The starting design was a 63-residue minibinder modelled against a bacterial carbonic anhydrase, with its first helix lying on the enzyme's surface and a short strand running alongside the enzyme's C-terminal strand.

Target sequence: MKKPLFATAISCMDGRIQEPIIRFLKKKYGVKYVDIITEPGPIRYLDGEVNCAIMGTMKKRLRISVKVHGSEVIAVSGHHDCAGNPVPKEKQLKQLNCAVKTLRKWGYNCAILKLWVDEKWKVRVVR

Starting binder sequence: EEDLEGMSEEELEELGDELLDEFIALMNAGALPENSEDEIEFDYDGNYTIESIRALREIRRAA

From the helix, binder D17 and D21 formed salt bridges with target K28, while binder F23 and M27 rested against target R127. Binder D38, I40 and F42 made backbone hydrogen bonds with target R127, V125 and V123, respectively, and binder E39 paired with target K89 and R124. All structures and binding outcomes described here were computed, and none was measured.

The first candidate changed Y to V at binder position 44, and predicted affinity was about the same. Y44 had made a backbone hydrogen bond with target R23, whereas valine leaned against target K122. The exchange of loop contacts appeared roughly even, and the starting design remained the current lead.

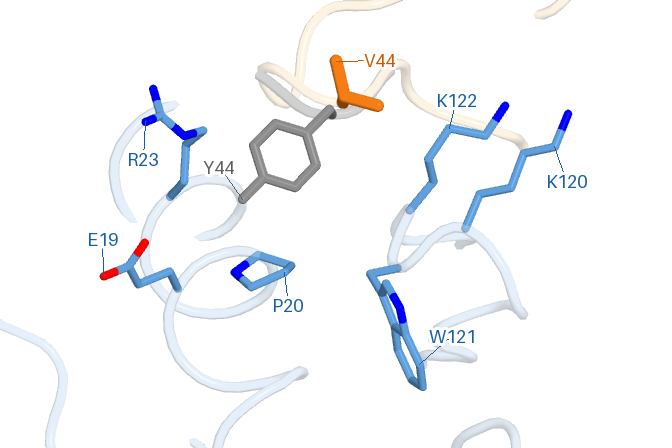
Y to V at position 44 near target R23 and K122, with the old side chain in gray, the new one in orange and target residues in blue. Here and below, any dashes link polar atoms that lie close in one sampled model; only those that persist from model to model count as bonds in the text.

Changing F to D at position 42 made predicted binding weaker. F42 had lain against target F24 and V125 while its backbone bonded to target V123, and the aspartate candidate could not be placed reliably. A small, charged side chain probably suited this hydrophobic patch poorly.

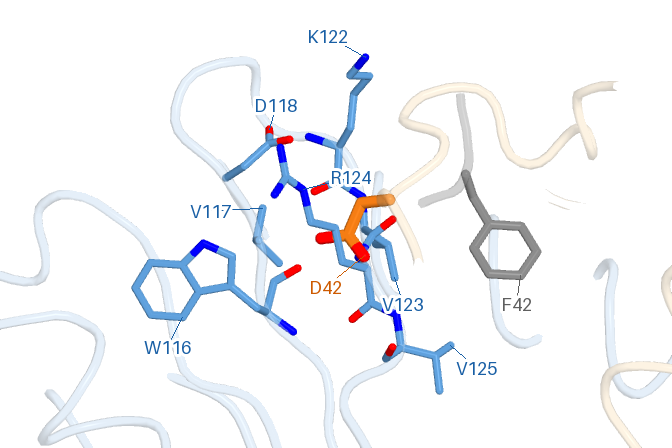
F to D at position 42, overlaid on the earlier pose beside target V123, R124 and V125.

The next candidate combined L to A at position 32 with F to Q at position 42, and its predicted affinity was lower. No dependable bound arrangement emerged. The edits removed both the leucine that met target R127 and the ring that covered target F24 and V125, so either loss could have been responsible.

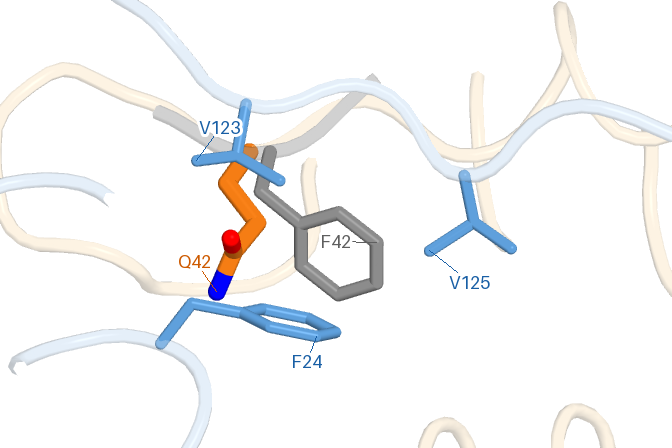
F to Q at position 42, overlaid on the earlier pose beside target F24, V123 and V125.

With I to V at position 24, predicted binding was stronger. Valine kept isoleucine's contact with target L113, while binder F23 gained contact with target V126 and binder N28 formed a hydrogen bond to the backbone of target I112. The smaller side chain may have let the helix settle closer. This candidate became the current lead.

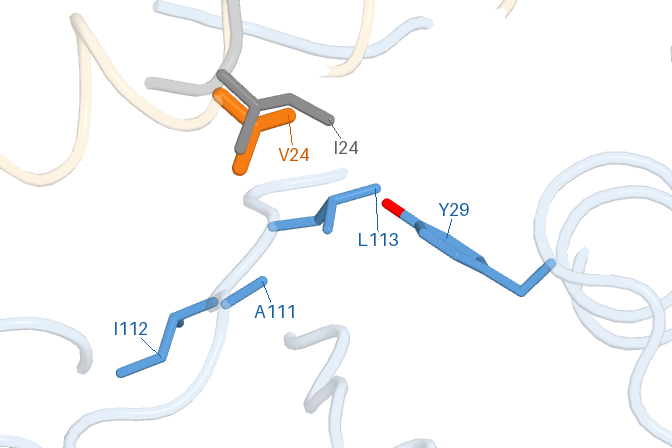
I to V at position 24, with target Y29, I112 and L113.

An edit of E to Q at position 37 lowered predicted affinity. Both residues only grazed target R127, so the direct contacts did not explain the difference. The edit was not kept.

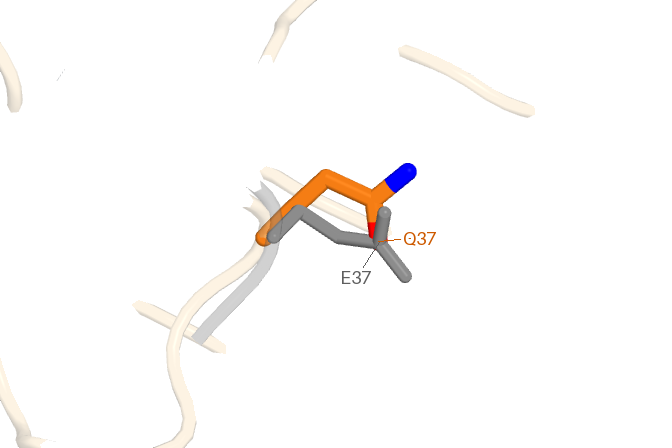
E to Q at position 37, with no target residue near enough to be drawn.

For E to Q at position 39, predicted binding was much weaker. The glutamate had formed salt bridges with target K89 and R124, and without it the binder's placement became uncertain. Because glutamine is similar in size but neutral, the negative charge was the likely requirement at this strand position.

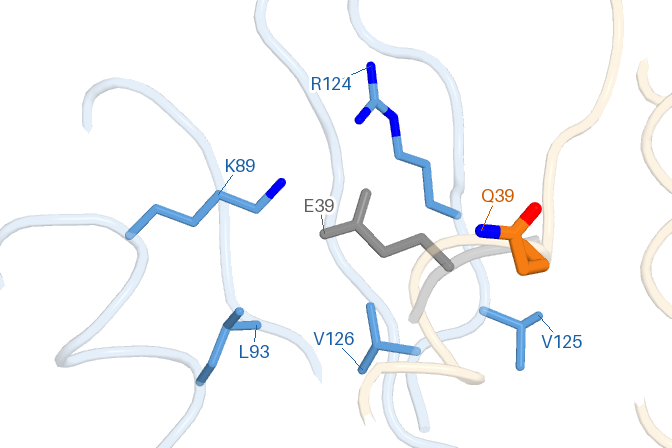
E to Q at position 39, superimposed on the earlier pose near target K89 and R124.

Changing F to L at position 23 left predicted affinity essentially unchanged. The ring had touched target V125, V126 and R127, whereas leucine made no lasting contact. Some other contacts also lapsed, but binder E34 reached target N97 and binder N35 paired its backbone with target R127, perhaps in compensation. The current lead retained F23.

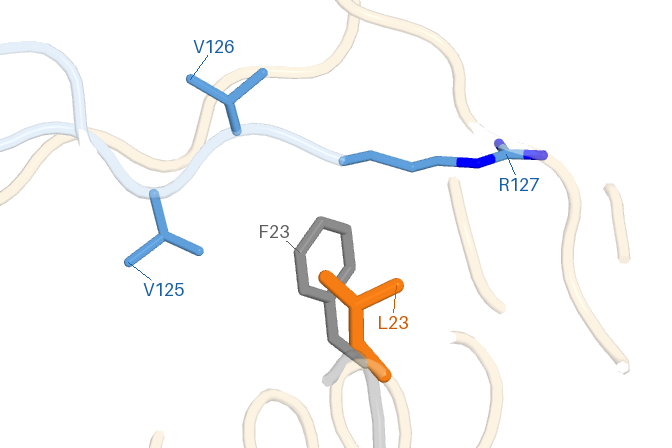
F to L at position 23, with target V125, V126 and R127.

A candidate carrying E to P at position 2 and M to D at position 27 had much higher predicted affinity. Position 2 made no persistent target contact in either form. M27 had rested against target K114 and R127; aspartate stayed against R127 and formed a salt bridge with K114. Matching an acid to this basic site plausibly outweighed the lost packing of binder V24 on target L113 and binder E39 on target R124, although neither edit was tested alone. Both entered the current lead.

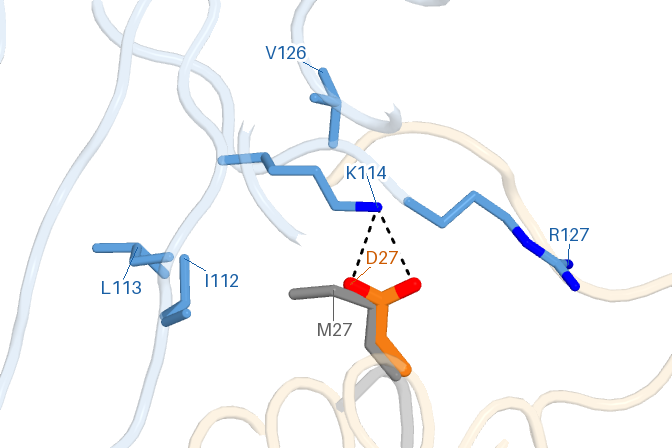
M to D at position 27, with target L113, K114 and R127.

Predicted binding was much weaker after S to I at position 36 and E to D at position 41. S36 had hydrogen bonded to target R127 through both backbone and side chain, while E41 only brushed target V123 and R124 in the current lead. The candidate had no well-defined pose, and the loss of the serine hydroxyl could not be separated from the shortening of the acid.

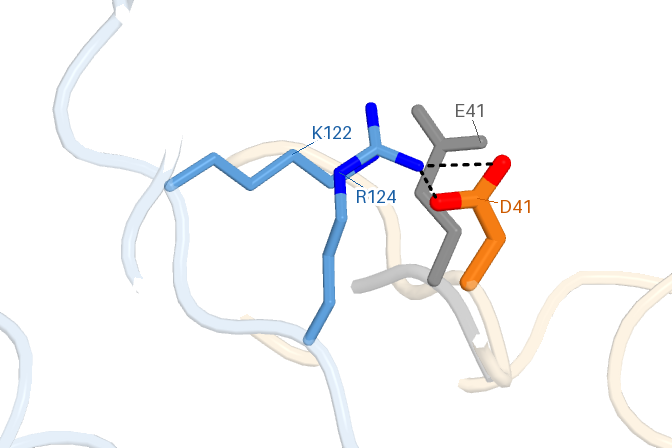
E to D at position 41, with target K122 and R124.

Combining D to I at position 27, E to I at position 39 and Y to P at position 48 gave much lower predicted affinity. The complex could not be modelled with confidence. Isoleucines could not replace the salt bridges from binder D27 to target K114 or from binder E39 to target K89 and R124. Y48 had scarcely reached target K28, though proline might have distorted its loop.

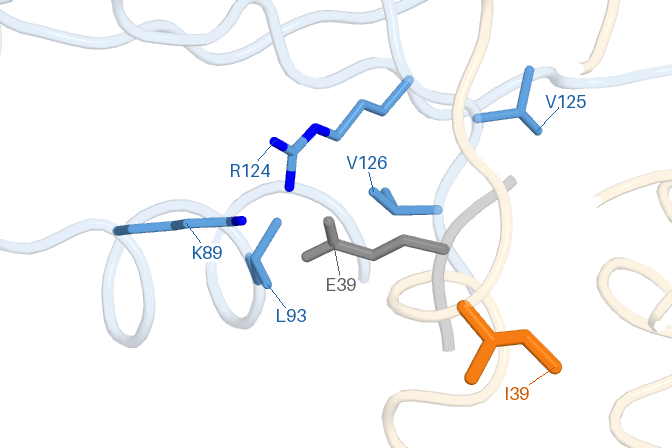
E to I at position 39, superimposed on the earlier pose near target K89, R124 and V126.

The next candidate changed S to M at position 36, E to K at position 37 and D to V at position 38, and predicted binding was stronger. M36 and V38 preserved the backbone hydrogen bonds to target R127, although the serine's side-chain bond disappeared, and position 37 stayed peripheral. Binder D27 gained a salt bridge with target R127, and binder N28 and E39 came against target I112 and R124, respectively.

These gains apparently outweighed the loss of binder F23's contact with target V126 and of the backbone bonds from binder F42 and Y44 to target V123 and R23. No single edit could be credited, and all three were carried into the current lead.

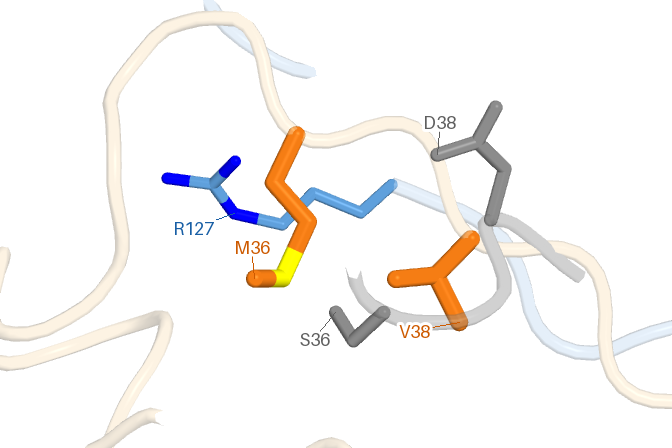
D to V at position 38 and S to M at position 36, with target R127.

With D to Y at position 27, D to L at position 43 and G to Y at position 46, predicted affinity was much lower. No reliable pose was found. Binder D43 and G46 had only skimmed the target, whereas binder D27 had paired with target K114 and R127, making the loss of that acid the most plausible cause.

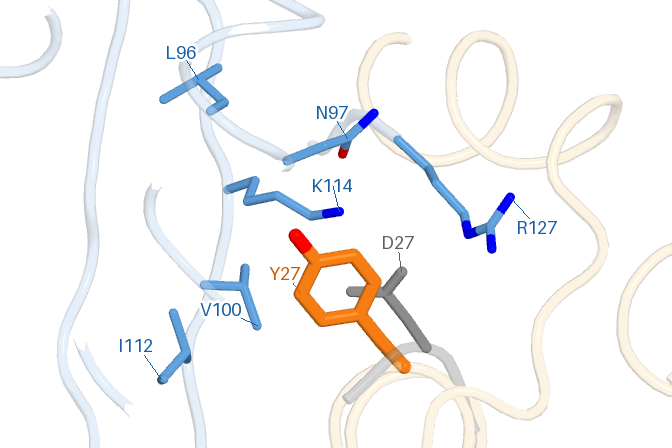
D to Y at position 27, overlaid on the earlier pose near target I112, K114 and R127.

Pairing Y to E at position 44 with G to F at position 46 made little difference to predicted binding. Both positions had been at the fringe of the interface. E44 now formed a salt bridge with target K122, and F46 spread over target R23, F24 and K27, while binder D17 lost its backbone bond to target K28. The added contacts brought no evident net benefit, and neither edit was retained.

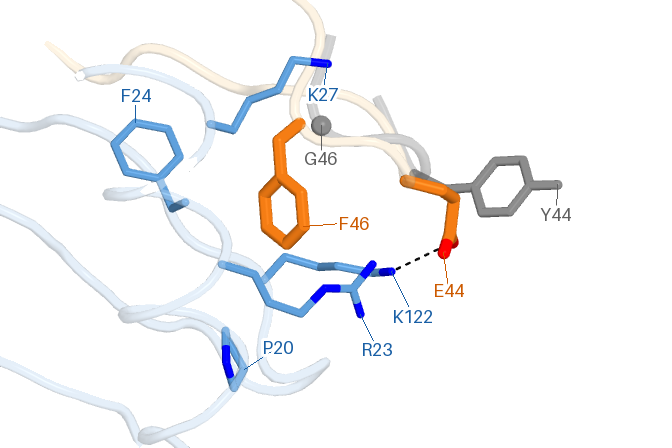
G to F at position 46 and Y to E at position 44, with target R23, F24, K27 and K122.

Edits of I to M at position 40 and F to R at position 42 made predicted binding much weaker. M40 kept the backbone pairing with target V125 and added packing against target F24 and V125. R42, however, lost the ring's contact with V125 and put a positive charge beside target K27, which no longer hydrogen bonded to binder N47. Repulsion and poorer hydrophobic fit at position 42 were likely contributors, though the methionine's effect was not isolated.

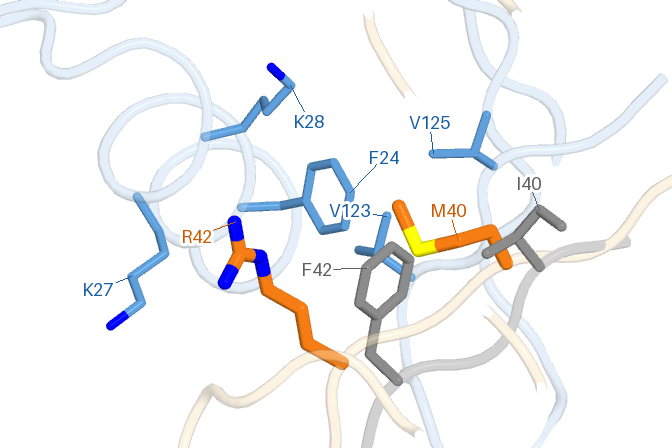
F to R at position 42 and I to M at position 40, with target F24, K27 and V125.

For D to L at position 27, predicted affinity was much lower. Leucine could not form the aspartate's salt bridges with target K114 and R127, and the binder had no convincing placement. This single edit showed that the aspartate mattered in the current lead, most likely through its charge.

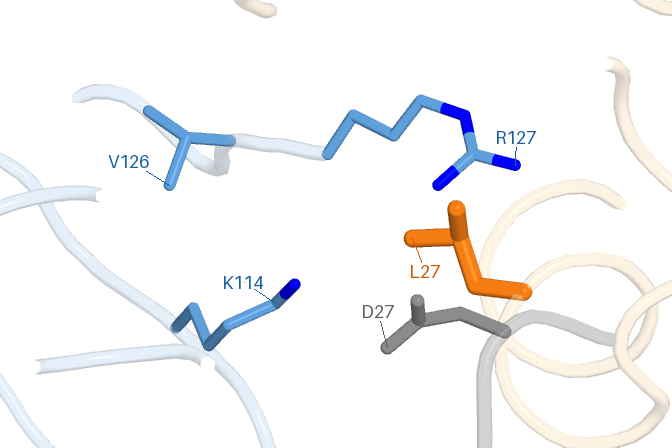
D to L at position 27, with target K114, V126 and R127.

A candidate with D to E at position 27 and Y to E at position 44 showed weaker predicted binding. E27 still paired with target K114 and R127, E44 remained marginal to target K122, and binder E13 gained a salt bridge with target K27. The contacts offered no clear explanation, although the longer acid at position 27 may have fitted less comfortably.

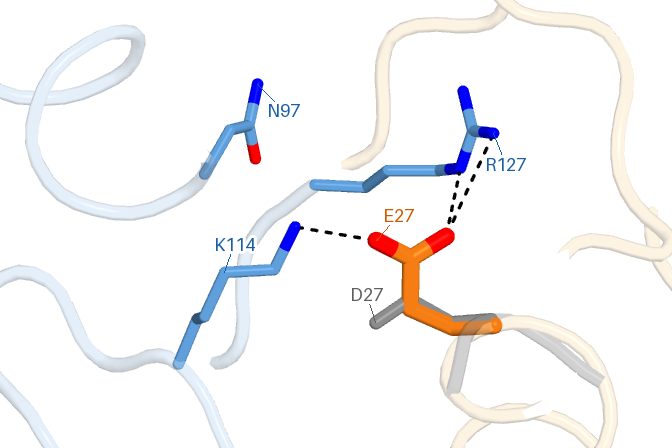
D to E at position 27, with target N97, K114 and R127.

When F to L at position 23 was combined with P to R at position 33, predicted affinity was much lower. Leucine gave up the ring's contacts with target V125 and R127, while R33 kept the backbone bond to R127. The same leucine edit had been tolerated earlier, so the penalty might have come from placing arginine near a basic target residue, or from a greater reliance on F23 in the current lead.

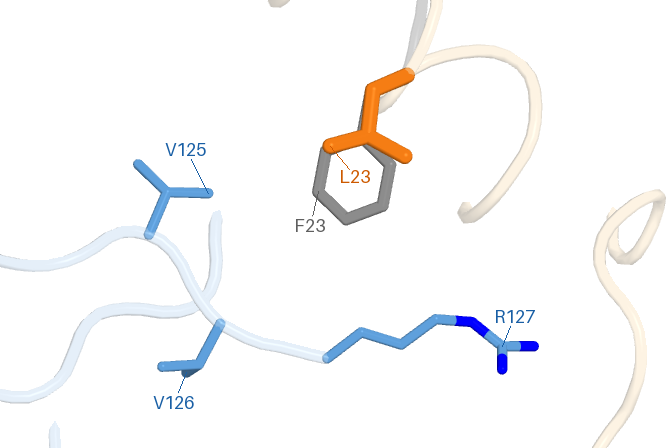
F to L at position 23, beside target V125, V126 and R127.

Changing L to M at position 32 and G to M at position 46 gave weaker predicted binding. M32 reproduced leucine's contacts with target R127, and M46 reached target P20, R23, F24 and K27, where glycine had made little contact. Binder D17 lost its backbone bond to target K28, but that had also occurred without penalty, so the cause remained unclear.

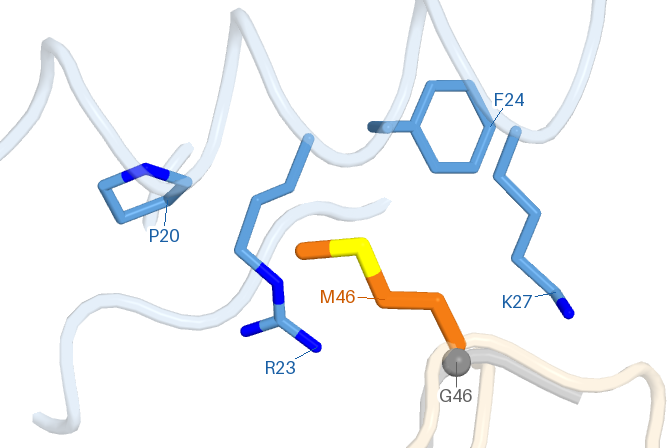
G to M at position 46, with target P20, R23, F24 and K27.

Together, M to Y at position 36, E to S at position 39 and I to Y at position 40 gave much lower predicted affinity. The bound arrangement was uncertain. Serine removed the charge that had paired with target K89 and R124, and the bulky tyrosines may have disturbed the backbone bonds from binder positions 36 and 40 to target R127 and V125.

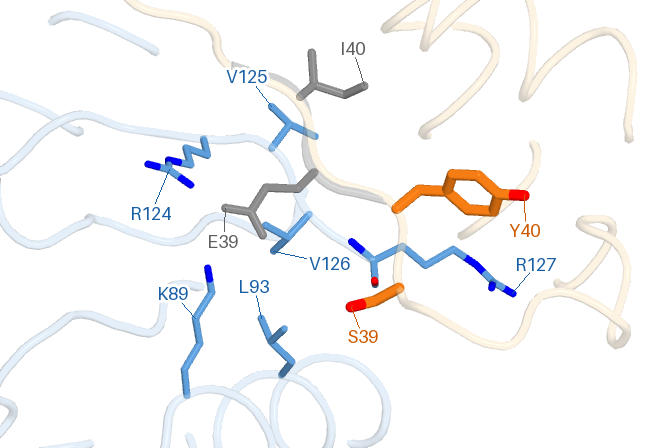
E to S at position 39 and I to Y at position 40, overlaid on the earlier pose near target K89, R124 and V125.

The best design overall carried E to P at position 2, I to V at position 24, M to D at position 27, S to M at position 36, E to K at position 37 and D to V at position 38. Its predicted affinity was much higher than that of the starting design, and its interface was modelled with confidence.

Final binder sequence: EPDLEGMSEEELEELGDELLDEFVALDNAGALPENMKVEIEFDYDGNYTIESIRALREIRRAA

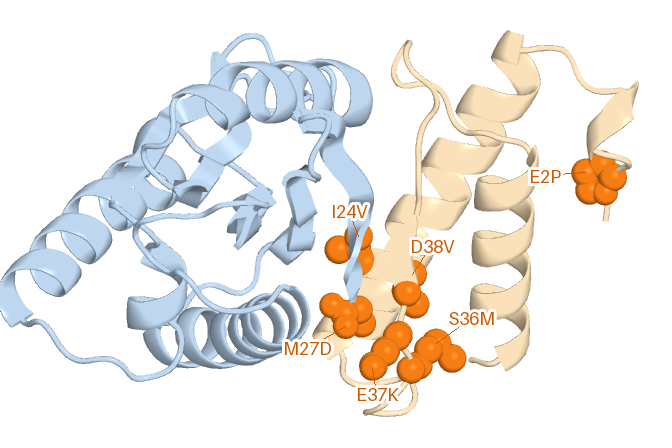
The whole final complex, with the target in pale blue, the binder in pale orange and side chains that differ from the start as orange spheres.

Overall, the predictions favored a binder that paired its backbone with target V125 and R127, through binder positions 40 and 38, and placed acids at specific basic sites. These were aspartate at binder position 27, facing target K114 and R127, and glutamate at position 39, facing target K89 and R124. They also favored phenylalanine at binder position 42, over target F24 and V125, and valine rather than isoleucine at binder position 24. The salt bridges from binder D17 and D21 to target K28 were present in the final design, but those positions were never edited.

The changes to avoid, by these predictions, were removing the acid at binder position 27 or 39 and putting a polar or charged residue at position 42. Larger side chains at position 46 added contacts, but the candidates carrying them gained no predicted affinity. The placement of charge appeared to matter more than its total, since the favored combination at positions 36 to 38 gave up acidic side chains while keeping its backbone bonds to target R127.